Researcher: The target is a TusA family sulfurtransferase from Bacillota: MSEFLDCVGYICPVPVVKAQIKYKKIGIGECVTVISDHSCTPQGLKDGFKKYNCEITVEEDDGIWEITIKKLG

The starting binder is an antibody Fv: VH: QVQLVQSGAEVKKPGASVKVSCKASGYDLDDFLMHWVRQAPGQGLEWMGEIVSMYDFTNYNEKFNTRVTMTRDTSTSTVYMELSSLRSEDTAVYYCVLEPFGSDEDGDDYWGQGTTVTVSS VL: DIQLTQSPSFLSASVGDRVTITCSASTSVSSVEWYQQKPGKAPKLLIYTTSKHNSGVPSRFSGSGSGTEFTLTISSLQPEDFATYYCHQDFYPPYTFGQGTKLEIK

This is the structural model for those sequences.
Amino acid sequence: MSEFLDCVGYICPVPVVKAQIKYKKIGIGECVTVISDHSCTPQGLKDGFKKYNCEITVEEDDGIWEITIKKLG
Amino acid sequence: QVQLVQSGAEVKKPGASVKVSCKASGYDLDDFLMHWVRQAPGQGLEWMGEIVSMYDFTNYNEKFNTRVTMTRDTSTSTVYMELSSLRSEDTAVYYCVLEPFGSDEDGDDYWGQGTTVTVSS
Amino acid sequence: DIQLTQSPSFLSASVGDRVTITCSASTSVSSVEWYQQKPGKAPKLLIYTTSKHNSGVPSRFSGSGSGTEFTLTISSLQPEDFATYYCHQDFYPPYTFGQGTKLEIK
């Protein structure tokens, strides 16, 4: 299961804050996927989730980033 | 336990401004997202905007555009919402709503007790 | 703006009844929240992430749905369940609430 956050138009680090809020509301094996049009968001998410046991996958298409954070523990 | 205490009821005339405060206790102001939501008498709930405490970032519902301003005072763990150019349709109960973020495993949100703002001539 | 339309807007039911409230979104959202509000009180979160219970919420409340269609079900109404119920989306701003469903005793 994946929760989606549409963060198009949001400046960094707001997507990270919203992802952290949503992440606490999902269970192990579930995902949060962030949609962003700011190139800083992928690294911001990697940094903001460094202390968590999670897997981060980044995909980019035409200036839109889709970042999926899977809770592993 | 997080508690949100809002300022008292206000009576205003059209064209005035109102500034409602929301003080958070039991939580670090730098670690939450605060929303403001209002409810006119007998009506539903309307989201007004949000402020991210750590970054002093705001995002407002475009319906209120230039009329709403949200600010924070980190020294007192208080968030303010100011609504200017008041009209009778702004008569409502105004709620602050806290969403904590970080590693806690709490899915709850926290609501203030509400502040009644009445706009009448 | 994402419009949430609840059905019904008003519902009269008896203690022990099974009640279903629907929330229809104008475009797909990943999840909704359900709030309960009693007169003179702030709304209280019941269900988050479509189907997950907030702390202390009785098991008779259940949520389900996906995409544009979501439901809140109360399996056996209790006297304390008579209130107004709102669905809410925080997928894309401005965040919006349904118009509410007022549930009254009959």

Where do they meet?

Modeller: Mainly along a target helix. Heavy chain loops cover its hydrophobic Pro13, Val14, Val17 and Ile21, while its Lys18, Lys22 and Lys25 pair with heavy Glu50, light Asp90 and heavy Glu99, respectively. The light chain also reaches target Glu3, Phe4, Asp6 and Glu30. Numbering is sequential along each chain. None of these binders has been made or assayed; structures and binding effects alike are computed.

Researcher: What does the first step, heavy S103G + light T49E, do?

Modeller: It is predicted to impair binding greatly. Heavy Ser103 has no stable contact, while light Thr49 rests against target Glu3, so a glutamate there could bring charge repulsion. The variant cannot be placed reliably, however, and neither edit is isolated.

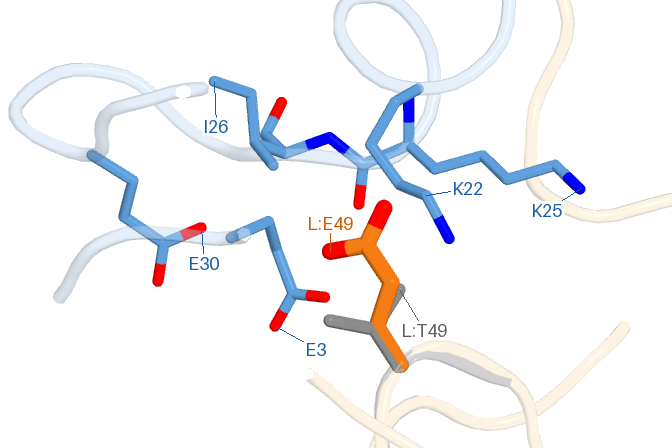
Light T49E overlaid on the earlier pose, with the old side chain gray, the new one orange and target residues, including Glu3 and Lys25, blue. These views use one predicted model apiece and draw its polar contacts as dashes; the text goes by what most predictions agree on, which may be fewer bonds.

Researcher: And light D90G + Y92L?

Modeller: That is predicted to be harmful. Glycine cannot keep light Asp90's salt bridge to target Lys22, and leucine replaces a ring lying against target Asp6. Either could matter, but the new pose is uncertain. The starting design stays.

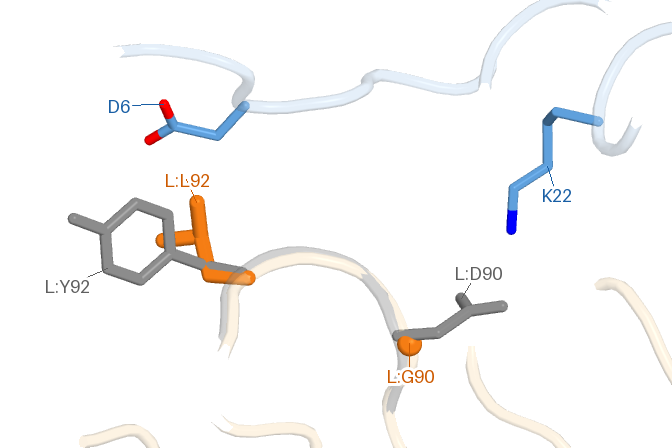
Light D90G + Y92L overlaid on the earlier pose, beside target Asp6 and Lys22.

Researcher: What about heavy V52I + F57L?

Modeller: This step is predicted to improve binding, and both edits carry forward. With one more carbon, heavy Ile52 reaches target Val14 as well as Val17. Heavy Leu57 meets target Pro13, where phenylalanine met Ile11 and Val14. Better hydrophobic fit may outweigh the loss of hydrogen bonds from heavy Glu50 and Asn59 to target Tyr10.

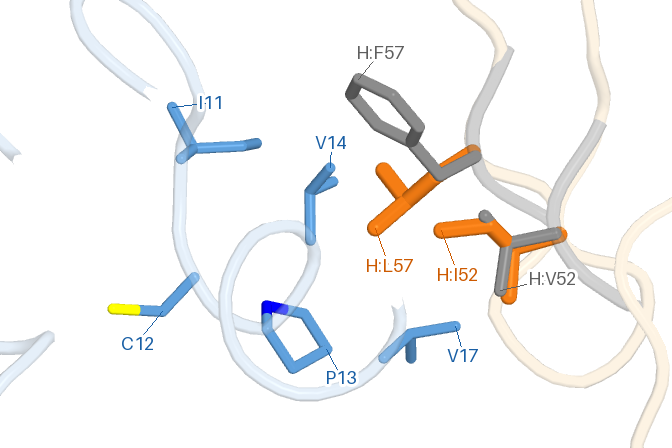
Heavy V52I + F57L with target Ile11, Pro13, Val14 and Val17.

Researcher: On that design, how does heavy L33F + L57P fare?

Modeller: It is predicted to be very harmful. The two leucines contact target Ile21 and Pro13, respectively. Phenylalanine might crowd the helix and proline might distort the binder's loop, though there is no dependable pose to check either idea.

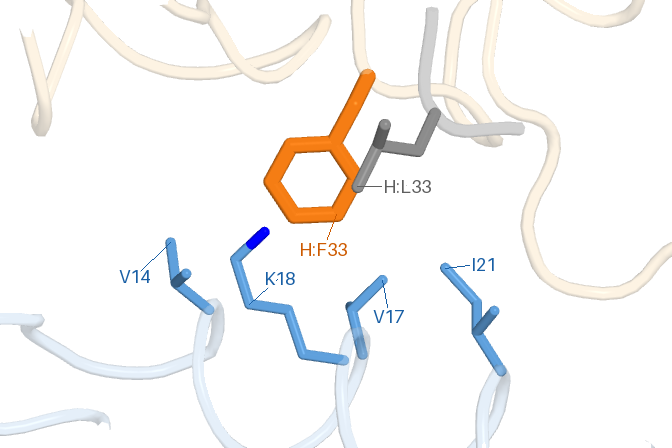
Heavy L33F with target Val14, Val17, Lys18 and Ile21.

Researcher: And heavy E50R + light F91L?

Modeller: The pair is predicted to impair binding severely. Heavy Glu50 forms a salt bridge with target Lys18, which arginine would probably repel. Light Phe91 also gives up its aromatic contact with target Phe4. Where the variant sits is unclear.

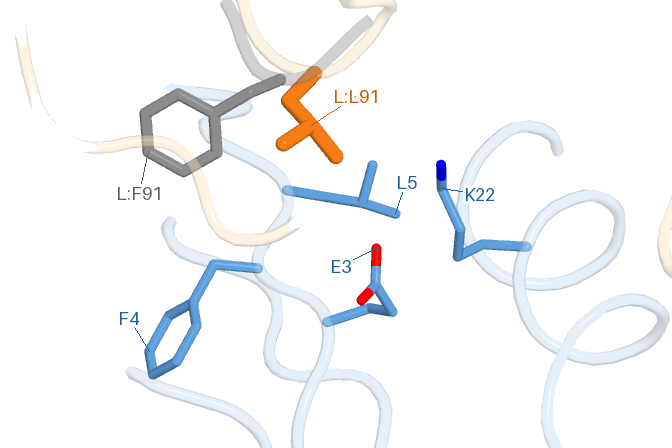
Light F91L overlaid on the earlier pose, near target Glu3, Phe4 and Lys22.

Researcher: What happens with light T49Q + K52Q?

Modeller: It is predicted to be strongly harmful. Light Gln49 stays against target Glu3 and hydrogen-bonds to it, but both original residues' hydrogen bonds to the target Lys25 backbone disappear. So does light Lys52's salt bridge to target Glu30, leaving Gln52 without a lasting partner. The new bond seems poor compensation.

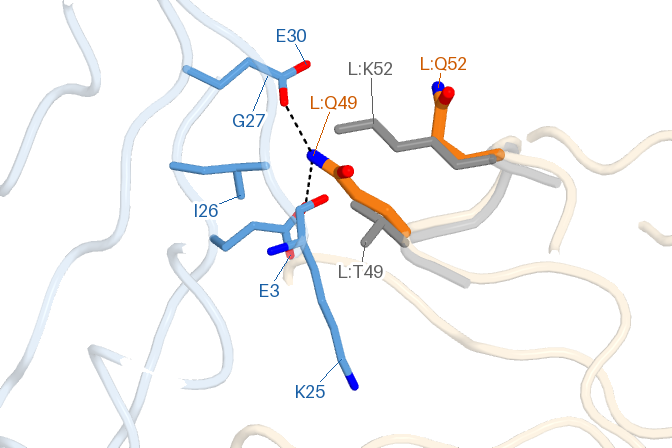
Light T49Q + K52Q with target Glu3, Lys25 and Glu30.

Researcher: How about heavy L57W + S103D?

Modeller: That is predicted to be helpful, and becomes the best design so far. Where leucine met target Pro13, the broad tryptophan ring spans Tyr10, Val14 and Lys18. Heavy 103 goes from grazing target Lys24 to a salt bridge with Lys51. Light Lys52 also gains target Ile26, while light Ser30 loses its packing against Phe4. Added burial, charge pairing or both could be responsible.

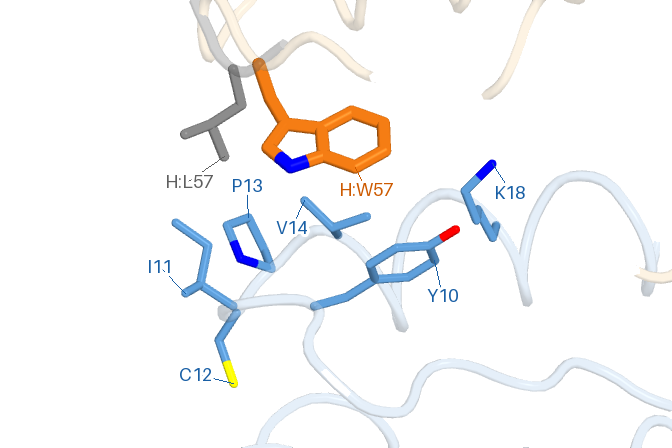
Heavy L57W with target Tyr10, Pro13, Val14 and Lys18.

Researcher: Then heavy Y55I + W57S?

Modeller: This is predicted to impair binding greatly. Heavy Ile55 keeps tyrosine's contact with target Pro13 and adds Val14, but little Ser57 only brushes Val14. Packing against target Ile21 and Ile26 also falls away at heavy Glu99 and light Lys52. Losing the tryptophan's surface is a plausible cause, though not an isolated one.

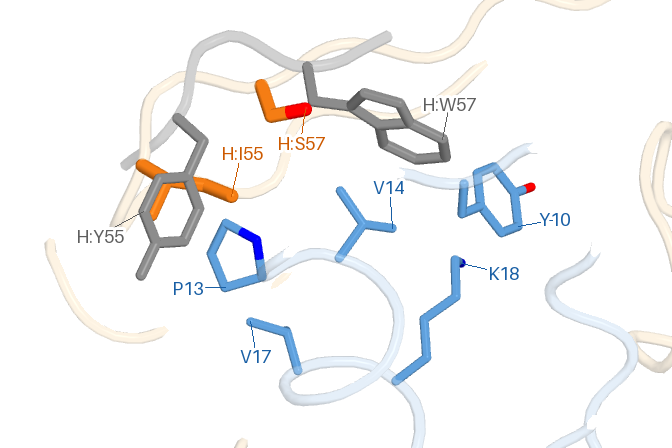
Heavy Y55I + W57S with target Tyr10, Pro13, Val14 and Lys18.

Researcher: What does heavy I52V + D103P do?

Modeller: It is predicted to be very harmful. Valine keeps target Val17 but no longer reaches Val14. Proline lies against target Lys51 and Tyr52, without aspartate's salt bridge, and may also restrict the loop's shape.

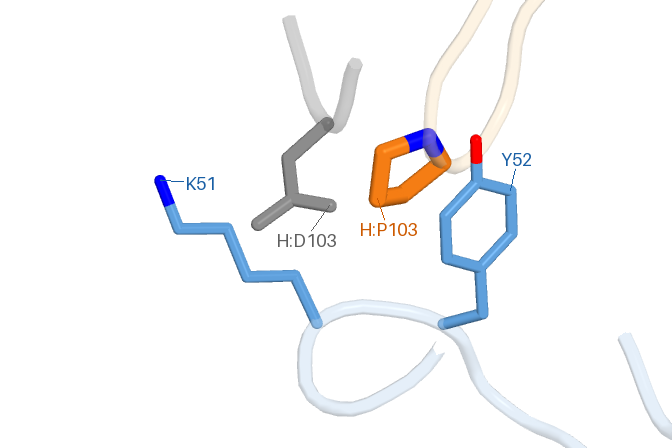
Heavy D103P near target Lys51 and Tyr52, with the old binder overlaid on the new pose.

Researcher: And light F91Q + Y95F?

Modeller: Together they are predicted to improve binding, and both join the best design so far. Light Gln91 contacts target Phe4 as phenylalanine did. Light Phe95, lacking the hydroxyl, loses a hydrogen bond to target Lys18 and hardly reaches it. These contacts do not explain the gain.

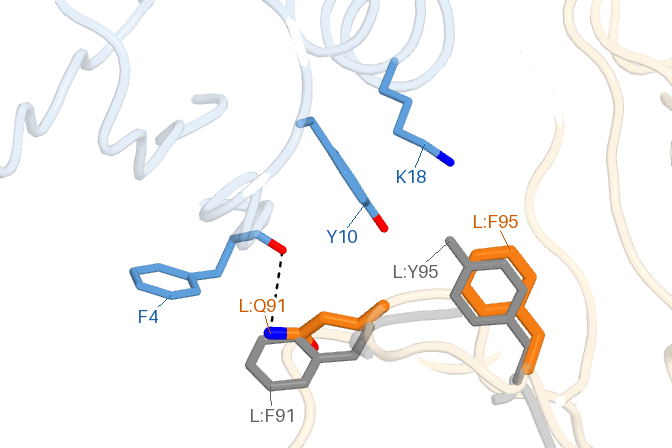
Light F91Q + Y95F with target Phe4, Tyr10 and Lys18.

Researcher: What about heavy F101Y + light S30A?

Modeller: That step is predicted to be harmful. Either ring at heavy 101 covers target Val17 and Ile21. Light Ala30 keeps target Glu3 but lacks serine's hydrogen bond to the Phe4 backbone. That loss, and light Glu33 coming near the like-charged target Glu3, may outweigh new hydrogen bonds to target Lys24 and Glu3.

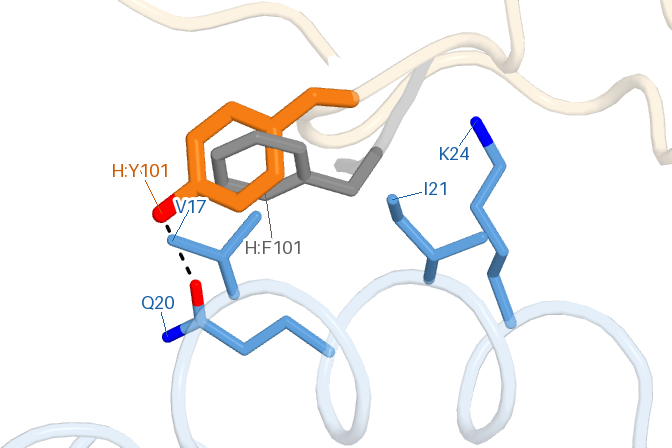
Heavy F101Y with target Val17, Gln20, Ile21 and Lys24.

Researcher: How does heavy E105Y + light H53L compare?

Modeller: It is predicted to be harmless, with no gain, so it is not kept. Neither original residue holds a steady target contact. Heavy Tyr105 adds a backbone hydrogen bond to target Lys24, apparently worth little, and light Leu53 remains unengaged.

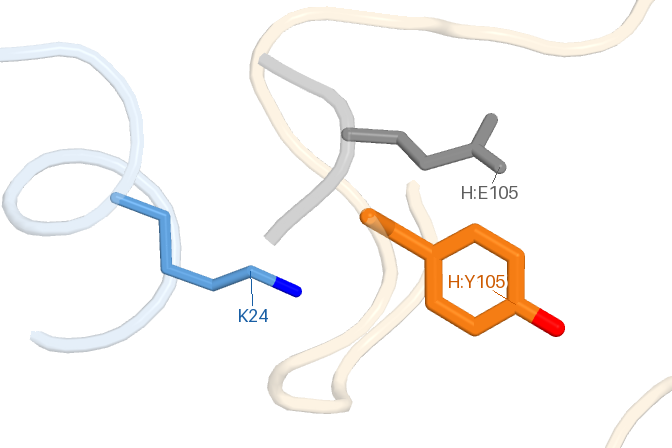
Heavy E105Y with target Lys24.

Researcher: And heavy D103P + light S30A?

Modeller: This combination is predicted to impair binding. In the best design so far, heavy Asp103 now only skims target Lys24, so its earlier salt bridge looks unreliable; proline contacts target Tyr52 instead. Light Ala30 scarcely meets target Ser2 and Glu3 and again loses the Phe4 backbone bond. That recurring loss is suggestive, although S30A never appears alone.

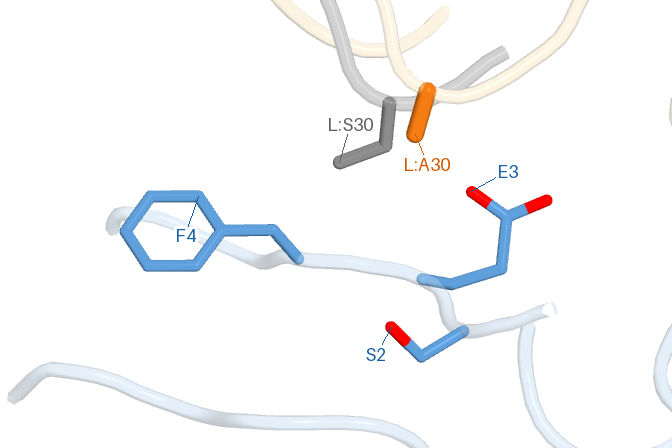
Light S30A with target Ser2, Glu3 and Phe4.

Researcher: What comes of heavy D106S + light Y48R?

Modeller: Predicted binding is about unchanged, and the edits are set aside. Heavy 106 grazes target Lys24 either way. Light Arg48 preserves tyrosine's packing against target Lys25 and hydrogen-bonds to its backbone. Gains elsewhere, including a salt bridge from light Glu33 to target Lys22, may balance lost packing against target Ile26 and Asp6.

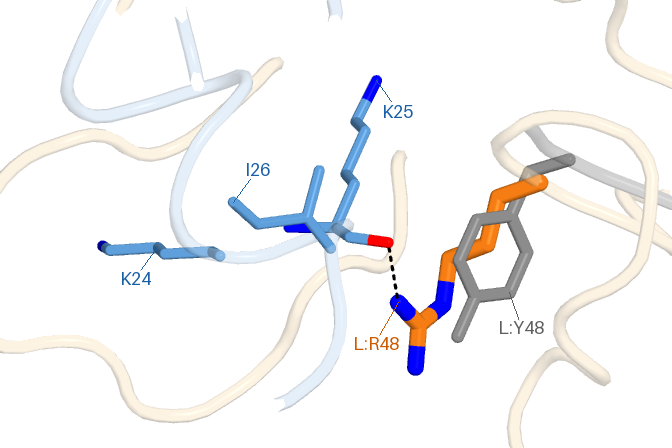
Light Y48R with target Lys24, Lys25 and Ile26.

Researcher: What about heavy E99L + F101Y?

Modeller: It is predicted to be harmless but no better, and is not adopted. Heavy Leu99 retains target Ile21, and Tyr101 still covers Val17 and Ile21. Heavy Glu99's salt bridge to target Lys25 goes, but heavy Asp109 takes it over, which may explain the tolerance.

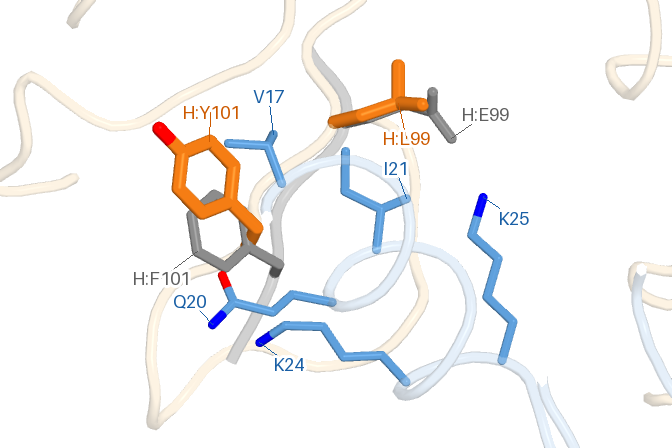
Heavy E99L + F101Y with target Val17, Ile21 and Lys25.

Researcher: And heavy I52V + P100A?

Modeller: The step is predicted to be harmful. Valine again loses target Val14, and alanine gives up proline's faint contact with target Ile21, perhaps loosening the loop too. A new backbone hydrogen bond between light Gln91 and target Asp6 apparently does not compensate.

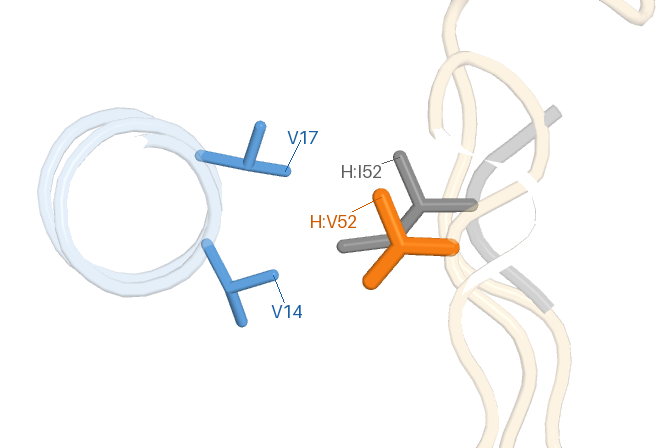
Heavy I52V with target Val14 and Val17.

Researcher: How does heavy F101Y + E105Y fare?

Modeller: It is predicted to leave binding much the same, so the best design so far stands. Heavy Tyr101 keeps phenylalanine's contacts with target Val17 and Ile21. Previously unengaged heavy 105 gains a backbone hydrogen bond to target Lys24, and heavy Asp103 bonds to target Tyr52, with no evident benefit.

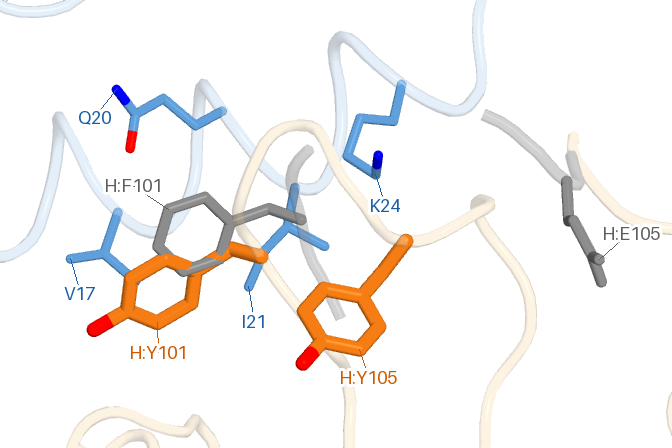
Heavy F101Y + E105Y with target Val17, Ile21 and Lys24.

Researcher: What does heavy N59Y + light Y92G do?

Modeller: It is predicted to be harmless, without improving binding, and is not kept. Heavy Tyr59 settles against target Tyr10, which asparagine hardly reached, while light Gly92 surrenders most of tyrosine's contact with target Asp6. These changes, along with shifts elsewhere around target Phe4, Asp6, Ile26 and Tyr52, may cancel out.

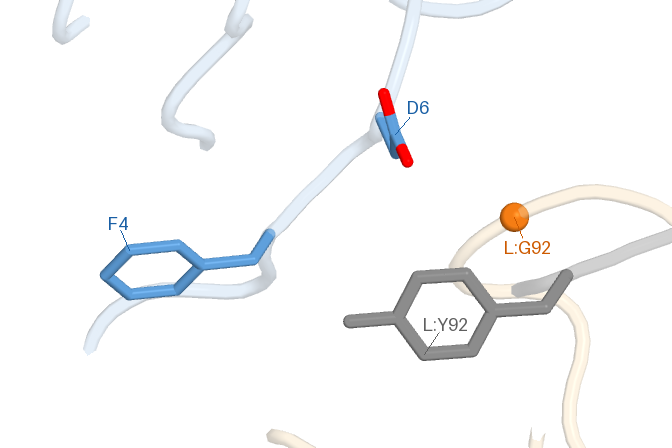
Light Y92G with target Phe4 and Asp6.

Researcher: Which design is best overall?

Modeller: The one from the tenth step, carrying heavy V52I + F57W + S103D and light F91Q + Y95F. It is predicted to bind far better than the start, with a confidently modelled interface. Its sequence is: VH: QVQLVQSGAEVKKPGASVKVSCKASGYDLDDFLMHWVRQAPGQGLEWMGEIISMYDWTNYNEKFNTRVTMTRDTSTSTVYMELSSLRSEDTAVYYCVLEPFGDDEDGDDYWGQGTTVTVSS VL: DIQLTQSPSFLSASVGDRVTITCSASTSVSSVEWYQQKPGKAPKLLIYTTSKHNSGVPSRFSGSGSGTEFTLTISSLQPEDFATYYCHQDQYPPFTFGQGTKLEIK

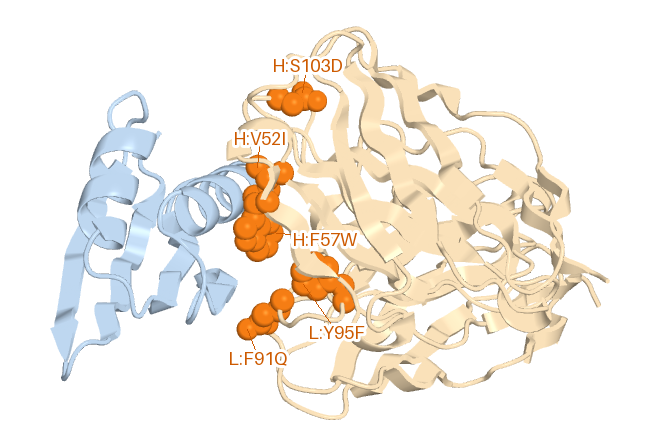
The final complex, with the target pale blue, the binder pale orange and side chains that differ from the start as orange spheres.

Researcher: What does this target want from a binder?

Modeller: The predictions favor broad hydrophobic cover of its helix, bordered by matched charges. Because edits come in pairs, individual preferences are inferences. On the heavy chain, they favor isoleucine over valine at 52 to span target Val14 and Val17, tryptophan at 57 across target Tyr10, Ile11, Val14 and Lys18, and phenylalanine or tyrosine at 101 over target Val17 and Ile21. Heavy Leu33 and Tyr55 complete that cover.

Around it, they favor keeping the acids at heavy 50 and light 90 opposite target Lys18 and Lys22, light Lys52 opposite target Glu30, and the small hydroxyl side chains of light Ser30 and Thr49 for bonds to the target backbone. Light Gln91 and Phe95 are favored together, for unclear reasons. Heavy 59, 99, 105 and 106 and light 48 and 53 tolerate the replacements tried.

They argue against removing or reversing those paired charges, placing an acid beside target Glu3, enlarging heavy 33, shrinking heavy 57 to serine, or putting proline at heavy 57 or 103. An extra hydrogen bond at the rim is no assurance of better predicted binding.